Fitting a nanobody to a Kordia intein

The site on this Kordia intein poses a mixed chemical problem. Hydrophobic side chains lie among lysines and asparagines, many of them on loops, so a binder has to cover greasy surface while accommodating charged and polar groups that are comfortable in water.

The target sequence, which may be one domain of the protein, is: MKKIYLILIFAFSILFSNAQQKKEIVFLFEDGKDALIENTNEYIYAINREHHFRYRKKDDKKTIVNYASIKNNIFTYETFLKLNKGKKFPDFFSEYTFLIYQKKNESSGFLIEVEKIWLVEEKIID

The starting binder is a 112-residue nanobody: EVQLVESGGGLVQAGGSLRLSCVASGITLKDSLNAWYRQPPGNERDWVATIYGNIGSYADSVKGRFTVSRDNAKNTLYLQMNSLEPEDTATYYCWDDKRKIWGQGTLVTVSS

Folding the sequences together gives this model.
């Protein structure tokens, strides 16, 4: 029994070593067009007031960056969907890391790693 | 006038490599979403790869073998195709989403 268990653990570890690298997608946060909902332990970023991303405050995944360093990875939500038009919705979201840029001054801002969350009303069928 | 012109297709042995080019004129590819599609003989046009900014997205059948890139100074979209298989035989088309236009296509034939 122990030998069979060890073989299964070894095979499981090999499968995990083949995980795909995730590419980073940055959304610009613009107050008004987008919304921020603050809860006790988290922020909810609503891109276009429709598409929700969660930042858990305890995760401490927020850095200050120069805008120039991220400008080539800036997407709108619509352009992100178009990038993946040939893929199965919503499965392709798992291929990416999502970040939100909140401007602080003319050249820099906060870059915040966020998690896509799905509210009942927020299904994208197309 | 506005057009996309593909080139670089041809006959190649299985396991070989080709690089396709798509030169744009009358439009600027910078900041546009561009894609490669292919049409196998007797079949429908299939999505291959898309690029926006520096981020590429790929059909499962070509992931790890094909790389899409763009040279903005040359206004040219590229598709690097490695480890080619007979199933990659198709006419390859480039697409520009901003102007909603196709190129005329370039034929790739992969022999066993």
């Amino acid at each position: 029994m122990k030998k069979i268990y060890l073989i299964l653990i070894f095979a499981f570890s090999i499968l995990f070593s083949n995980a795909q690298q995730k590419k980073e997608i940055v959304f610009l946060f613009e107050d008004g067009k987008d919304a921020l909902i603050e809860n006790t332990n988290e922020y909810i970023y609503a891109i276009n007031r429709e598409h929700h991303f969660r930042y858990r405050k305890k995760d401490d995944k927020k850095t200050i960056v120069n805008y120039a360093s991220i400008k080539n990875n800036i997407f709108t939500y619509e352009t992100f969907l178009k990038l993946n038009k040939g893929k199965k919705f919503p499965d392709f979201f798992s291929e990416y890391t999502f970040l939100i840029y909140q401007k602080k001054n003319e050249s820099s801002g906060f870059l915040i790693e966020v998690e896509k969350i799905w509210l009942v009303e927020e299904k994208i069928i197309d | 006038e506005v057009q996309l012109v593909e080139s670089g297709g041809g006959l190649v042995q299985a396991g070989g490599s080709l690089r396709l080019s798509c030169v744009a004129s009358g439009i600027t590819l910078k900041d546009s979403l561009n894609a490669w599609y292919r049409q196998p003989p007797g079949n429908e046009r299939d999505w291959v790869a898309t690029i926006y900014g520096n981020i590429g997205s790929y059909a499962d059948s070509v992931k790890g073998r094909f790389t899409v890139s763009r040279d903005n100074a040359k206004n040219t979209l590229y598709l690097q195709m490695n480890s080619l298989e007979p199933e990659d035989t198709a006419t390859y088309y480039c697409w520009d989403d901003k102007r909603k236009i196709w190129g005329q296509g370039t034929l790739v034939t992969v022999s066993s």

Both chains are numbered sequentially, with no antibody numbering scheme. Every structure and every effect on binding here is a computational prediction, not a measurement.

In the starting model, the binder's CDR2 loop makes most of the contacts, with Thr50, Tyr52 and Ile55 covering a patch formed by target Ile25, Phe75, Thr79 and Leu83. Binder Asp97, in CDR3, forms a salt bridge with target Lys82, and framework Trp47 rests against target Gly86 and Lys87. This design is the first running best.

The paired p.Ile55Val and p.Asp97Trp changes are predicted to hurt binding badly. Binder Ile55 lies against target Lys23, Ile25, Phe75 and Leu83, and valine offers them less surface. Tryptophan cannot replace the salt bridge to target Lys82. The variant has no reliable pose, and either change could be responsible.

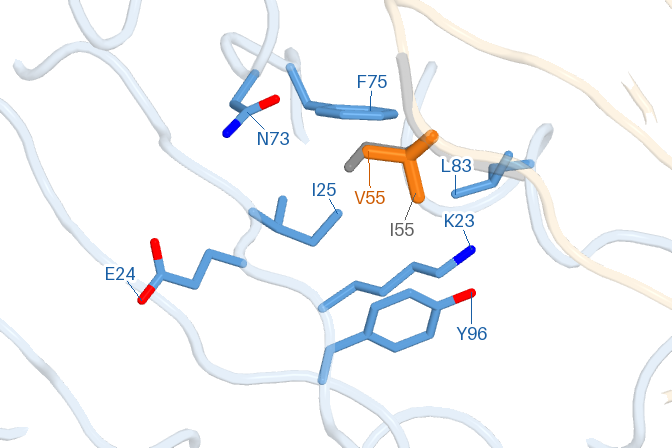
The p.Ile55Val change is overlaid on the earlier pose near target Ile25, Phe75 and Leu83, with the old side chain gray, the new one orange and target residues blue. Each close-up shows one of several predicted models, with close polar atoms joined by dashes; only those that persist from model to model count as bonds in the text.

Once p.Gly56Phe is introduced, the nanobody is predicted to become a much weaker binder. Gly56, in CDR2, hydrogen bonds to target Lys23 through its backbone. With phenylalanine there, the binder cannot be placed with confidence, which suggests that the loop as it stands accommodates the ring poorly.

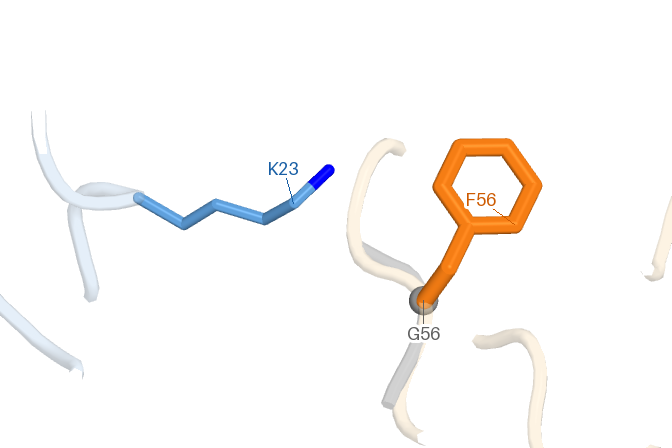
The p.Gly56Phe change is shown with target Lys23.

In the p.Gly56Tyr variant, predicted recognition of the target is far poorer than in the running best. Tyrosine adds a hydroxyl to the ring, but again no dependable pose emerges, so the fate of the backbone bond to target Lys23 is unknown.

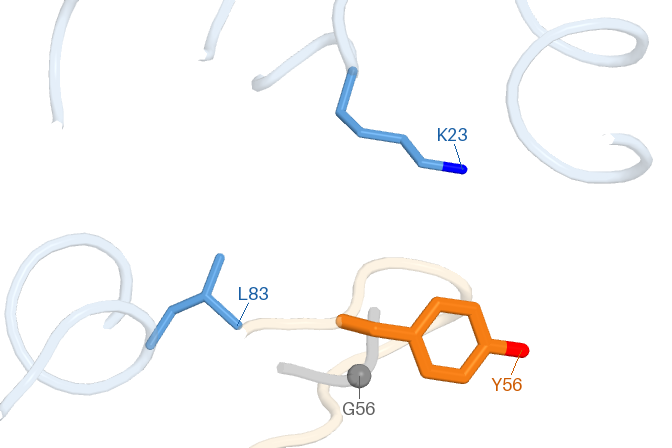
The p.Gly56Tyr change is shown with target Lys23 and Leu83.

Engineered into the running best, p.Asn54Thr and p.Ser57Asn greatly loosen modelled binding. Locally these CDR2 changes look attractive. Binder Thr54 trades packing against target Asn72 for a hydrogen bond to Asn73, while binder Asn57 keeps serine's contacts with target Leu83 and adds a bond to Asn84. However, the pose shifts, binder Ile55 leaves target Ile25, and the salt bridge from binder Lys63 to target Glu95 breaks. Those costs may outweigh the new bonds.

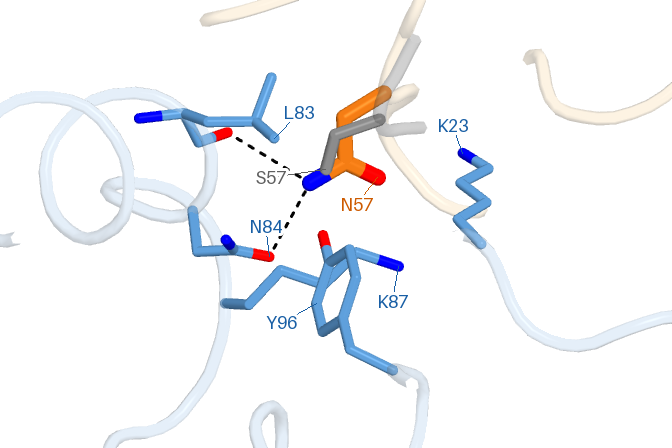
The p.Ser57Asn change is shown with target Leu83 and Asn84.

The p.Lys100Asp change is predicted to help binding. Binder Lys100, in CDR3, holds a positive charge close to target Lys82. Aspartate makes no lasting contact, so the likely benefit is relief of that repulsion. Although binder Ile55 slips away from target Ile25 and Leu83, this variant becomes the running best.

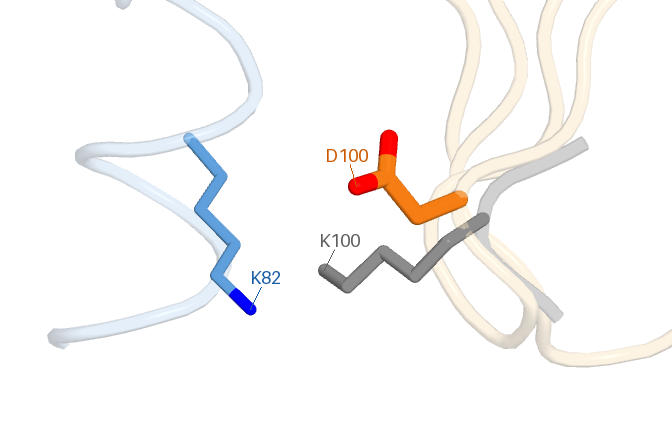
The p.Lys100Asp change is shown with target Lys82.

Once p.Gly56Leu and p.Tyr58Arg are introduced, expected binding becomes much weaker. Leucine adds bulk where the binder's backbone meets target Lys23. Binder Tyr58 only grazes target Lys23 and Lys87, and arginine would bring positive charge toward them. Crowding and repulsion are both plausible, but there is no trustworthy pose in which to check.

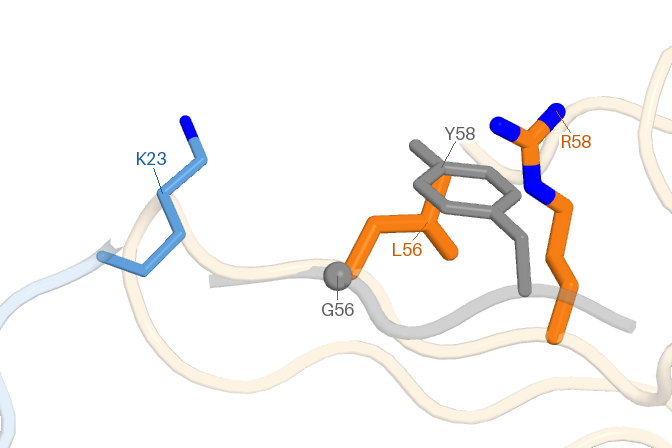
The p.Gly56Leu and p.Tyr58Arg changes are shown with target Lys23.

In the variant combining p.Tyr52Leu, p.Asn54Ile, p.Tyr58Phe and p.Asp97Thr, computed recognition is far poorer than in the running best. Binder Asn54 and Tyr58 have little contact to lose, but the variant also gives up the ring lying against target Phe75 and Thr79 and the charge paired with Lys82. Those are the likelier costs, though the complex is too uncertain to say.

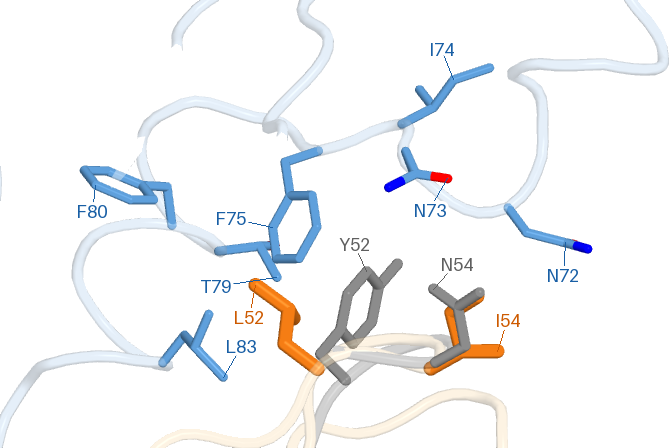
The p.Tyr52Leu and p.Asn54Ile changes are overlaid on the earlier pose near target Asn72, Phe75 and Thr79.

Built into the running best, p.Thr50Asp, p.Tyr52Ile, p.Gly53Tyr and p.Gly56Arg sharply loosen predicted binding. They put a charge where threonine meets target Leu83, remove the ring beside target Phe75, and replace glycines near target Asn72 and Lys23 with large residues. Any of these could disrupt CDR2, and no convincing pose remains.

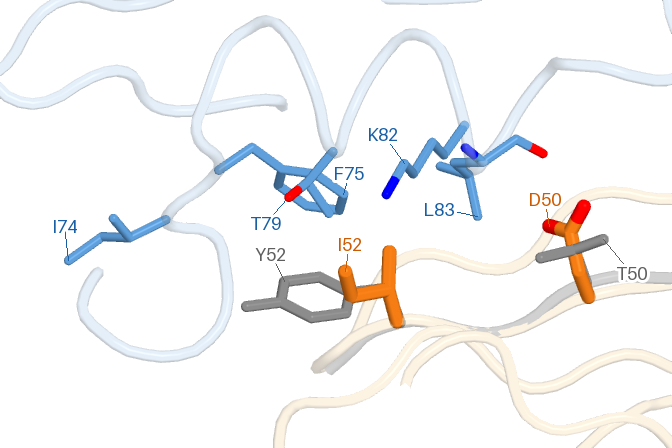
The p.Tyr52Ile and p.Thr50Asp changes are overlaid on the earlier pose near target Phe75, Thr79 and Leu83.

Together, p.Leu33Trp, p.Ile51Phe, p.Ile55Thr and p.Asp97Glu are predicted to hurt binding severely. Binder Leu33, in CDR1, leans on target Lys82, and binder Ile51 skims target Leu83, and both become bulkier. Threonine offers target Phe75 less hydrophobic surface, while glutamate lengthens the acidic partner of Lys82. Without a settled pose, the cause stays open.

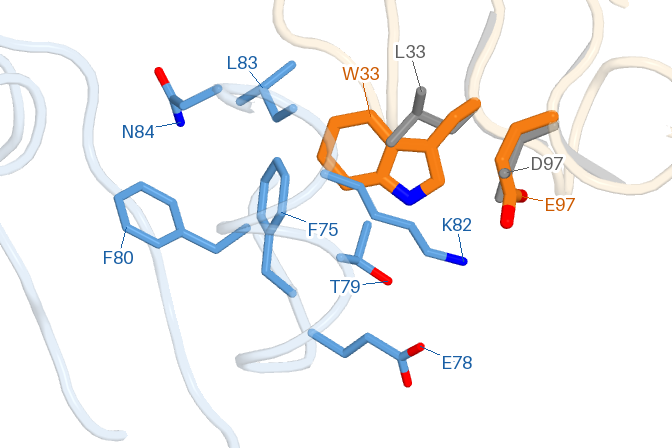
The p.Leu33Trp and p.Asp97Glu changes are overlaid on the earlier pose near target Thr79, Lys82 and Leu83.

Once p.Gly53Asn, p.Asn54Ser, p.Gly56Phe and p.Tyr58Asp are introduced, the nanobody is predicted to become a tighter binder. Positions that only brushed the target now engage it. Binder Asn53 sits against target Asn72 and hydrogen bonds to the backbone of Ile74. Binder Ser54 bonds to the backbone of target Asn72 through both its side chain and its own backbone. Binder Asp58 makes a backbone bond to target Lys87, whose charge may also suit an acid. Binder Ser57, meanwhile, loses its bond to the backbone of target Leu83.

Binder Phe56, so damaging on its own earlier, keeps the backbone bond to target Lys23. Its effect apparently depends on the surrounding sequence, and no single change can take the credit. All four join Asp100 in the running best.

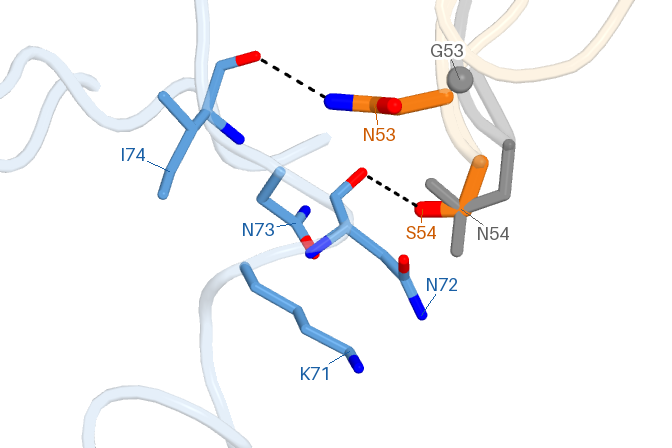
The p.Gly53Asn and p.Asn54Ser changes are shown with target Lys71, Asn72, Asn73 and Ile74.

In the p.Tyr52Leu variant, predicted recognition is poorer than in the running best. Leucine still touches target Phe75 and Thr79, and binder Ile55 even regains target Leu83, so the contacts do not explain the drop. A flat aromatic ring may fit this surface better than a branched chain.

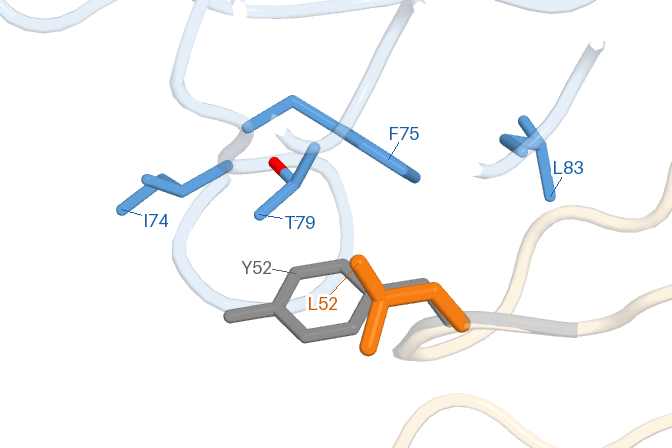
The p.Tyr52Leu change is shown with target Phe75 and Thr79.

Engineered into the running best, p.Tyr52Asn and p.Asp97Glu greatly loosen computed binding. A small polar amide replaces the ring against target Phe75, and the longer acid may misalign the salt bridge to target Lys82. The binder can no longer be placed reliably, and the two effects cannot be separated.

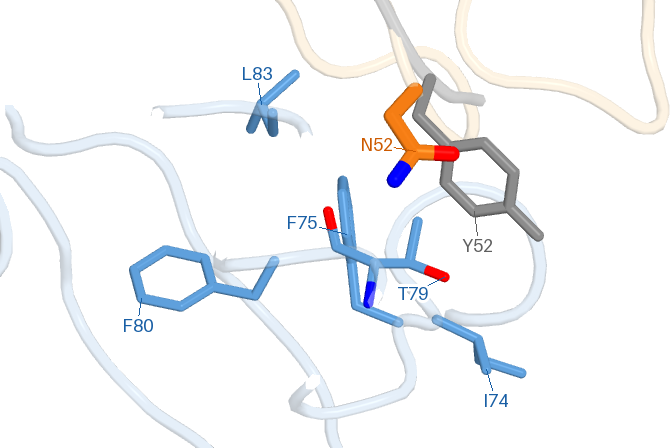
The p.Tyr52Asn change is overlaid on the earlier pose near target Phe75 and Thr79.

The p.Leu33Ile change is predicted to be about neutral for binding. In the running best, binder Leu33 touches target Thr79, Lys82 and Leu83. Isoleucine lets go of Leu83, while binder Asn53 gains a bond to the backbone of target Lys71 and binder Ser54 settles against target Asn72. The loss and gains may cancel, and the change is not kept.

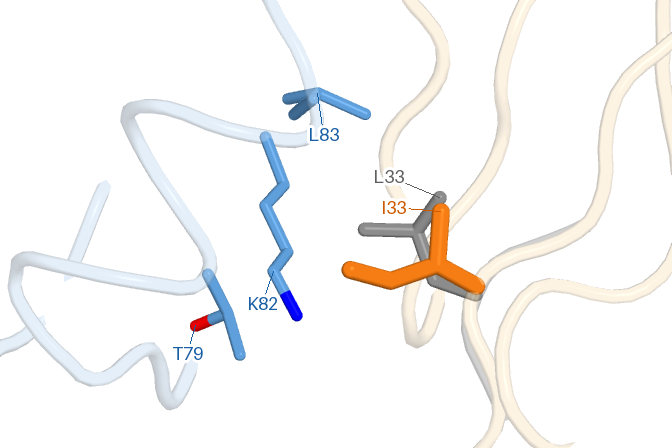
The p.Leu33Ile change is shown with target Thr79, Lys82 and Leu83.

Once p.Ser32Gln and p.Leu33Val are introduced into CDR1, modelled binding becomes tighter. Binder position 32 has no consistent target contact before or after, and Val33 retains only target Lys82. The gains appear in CDR2, where Asn53 adds bonds to the backbone of target Lys71 and Asn72, and binder Ser54 nestles against that same asparagine. A smaller residue at 33 may let CDR2 sit better, though Gln32 could also contribute. Both changes are carried forward.

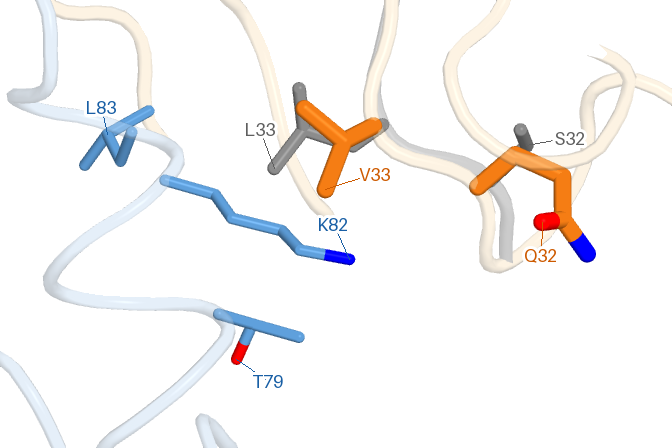
The p.Leu33Val and p.Ser32Gln changes are shown with target Thr79, Lys82 and Leu83.

In the variant with p.Ile51Ser, p.Asn53Leu, p.Ser54Asp and p.Ser57Ile, expected recognition is far poorer than in the running best. Binder position 51 stays marginal, but 53 and 54 lose their hydrogen bonds to the target loop. Binder Ile57 spreads across target Lys23, Leu83, Lys87 and Tyr96, giving up a bond that Ser57 now makes to target Asn84. Binder Phe56 also loses its bond to target Lys23. The extra packing seems a poor exchange for these polar contacts.

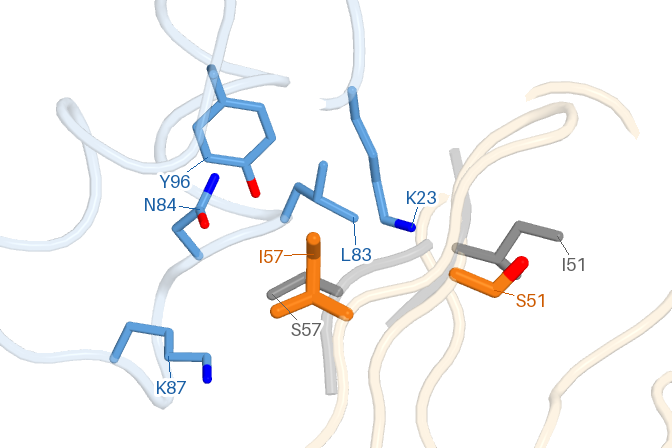
The p.Ser57Ile and p.Ile51Ser changes are shown with target Lys23, Leu83, Asn84, Lys87 and Tyr96.

Added to the running best, p.Asn53Ser, p.Ser54Ile, p.Ile55Leu and p.Phe56Met greatly loosen predicted binding. Binder Ser53 bonds to the target backbone only at Asn72, and binder Ile54 touches that residue without hydrogen bonding. Binder Leu55 loses target Ile25 and binder Ser57 loses target Asn84, although Met56 preserves the binder's backbone bond to target Lys23. A thinner hydrogen bond network is again a likely part of the cost.

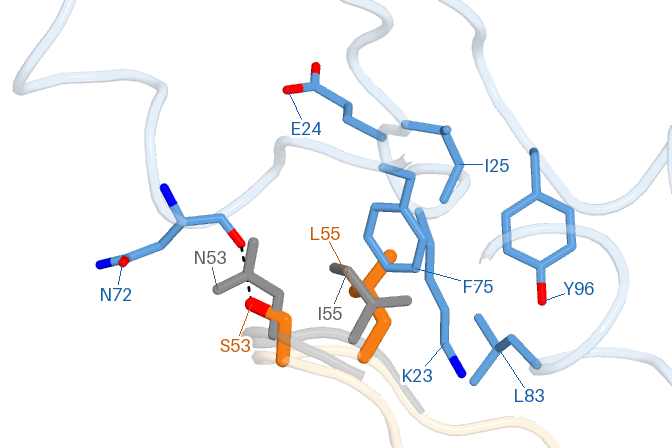
The p.Ile55Leu and p.Asn53Ser changes are shown with target Lys23, Ile25, Asn72 and Phe75.

The best design overall carries p.Ser32Gln, p.Leu33Val, p.Gly53Asn, p.Asn54Ser, p.Gly56Phe, p.Tyr58Asp and p.Lys100Asp. It is predicted to bind far better than the starting nanobody, and its interface is modelled with confidence.

Its sequence is: EVQLVESGGGLVQAGGSLRLSCVASGITLKDQVNAWYRQPPGNERDWVATIYNSIFSDADSVKGRFTVSRDNAKNTLYLQMNSLEPEDTATYYCWDDKRDIWGQGTLVTVSS

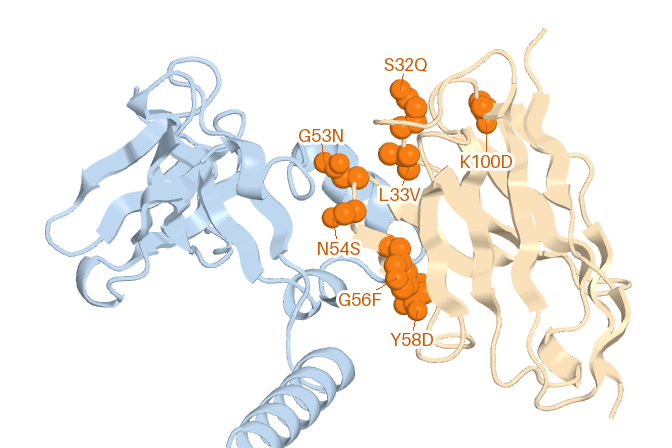
The final complex shows the target in pale blue and the binder in pale orange, with side chains that differ from the start as orange spheres.

For this target, the predictions favor a CDR2 that combines hydrogen bonding with hydrophobic cover. Compact polar residues, Asn53 and Ser54 on the binder, engage the target backbone at Lys71, Asn72 and Ile74. An aromatic Tyr52 and an aliphatic Ile55 cover target Phe75, while binder Thr50 and Ser57 meet target Leu83. Binder Phe56 and Asp58 bond to target lysines through their backbones, and framework Trp47, never varied, lies against target Gly86 and Lys87. Around target Lys82, the preferred binder has a modest aliphatic residue at 33, Asp97 for the salt bridge, and aspartate in place of lysine at 100.

The predictions argue against placing positive charge beside target Lys82, removing the ring at binder position 52, or trading the hydrogen bonds at 53 and 54 for hydrophobic bulk. Every variant that replaces binder Asp97 fares much worse, though none changes it alone. A large residue at binder position 56 is favored only in the company of other changes, so the loop is best judged as a whole.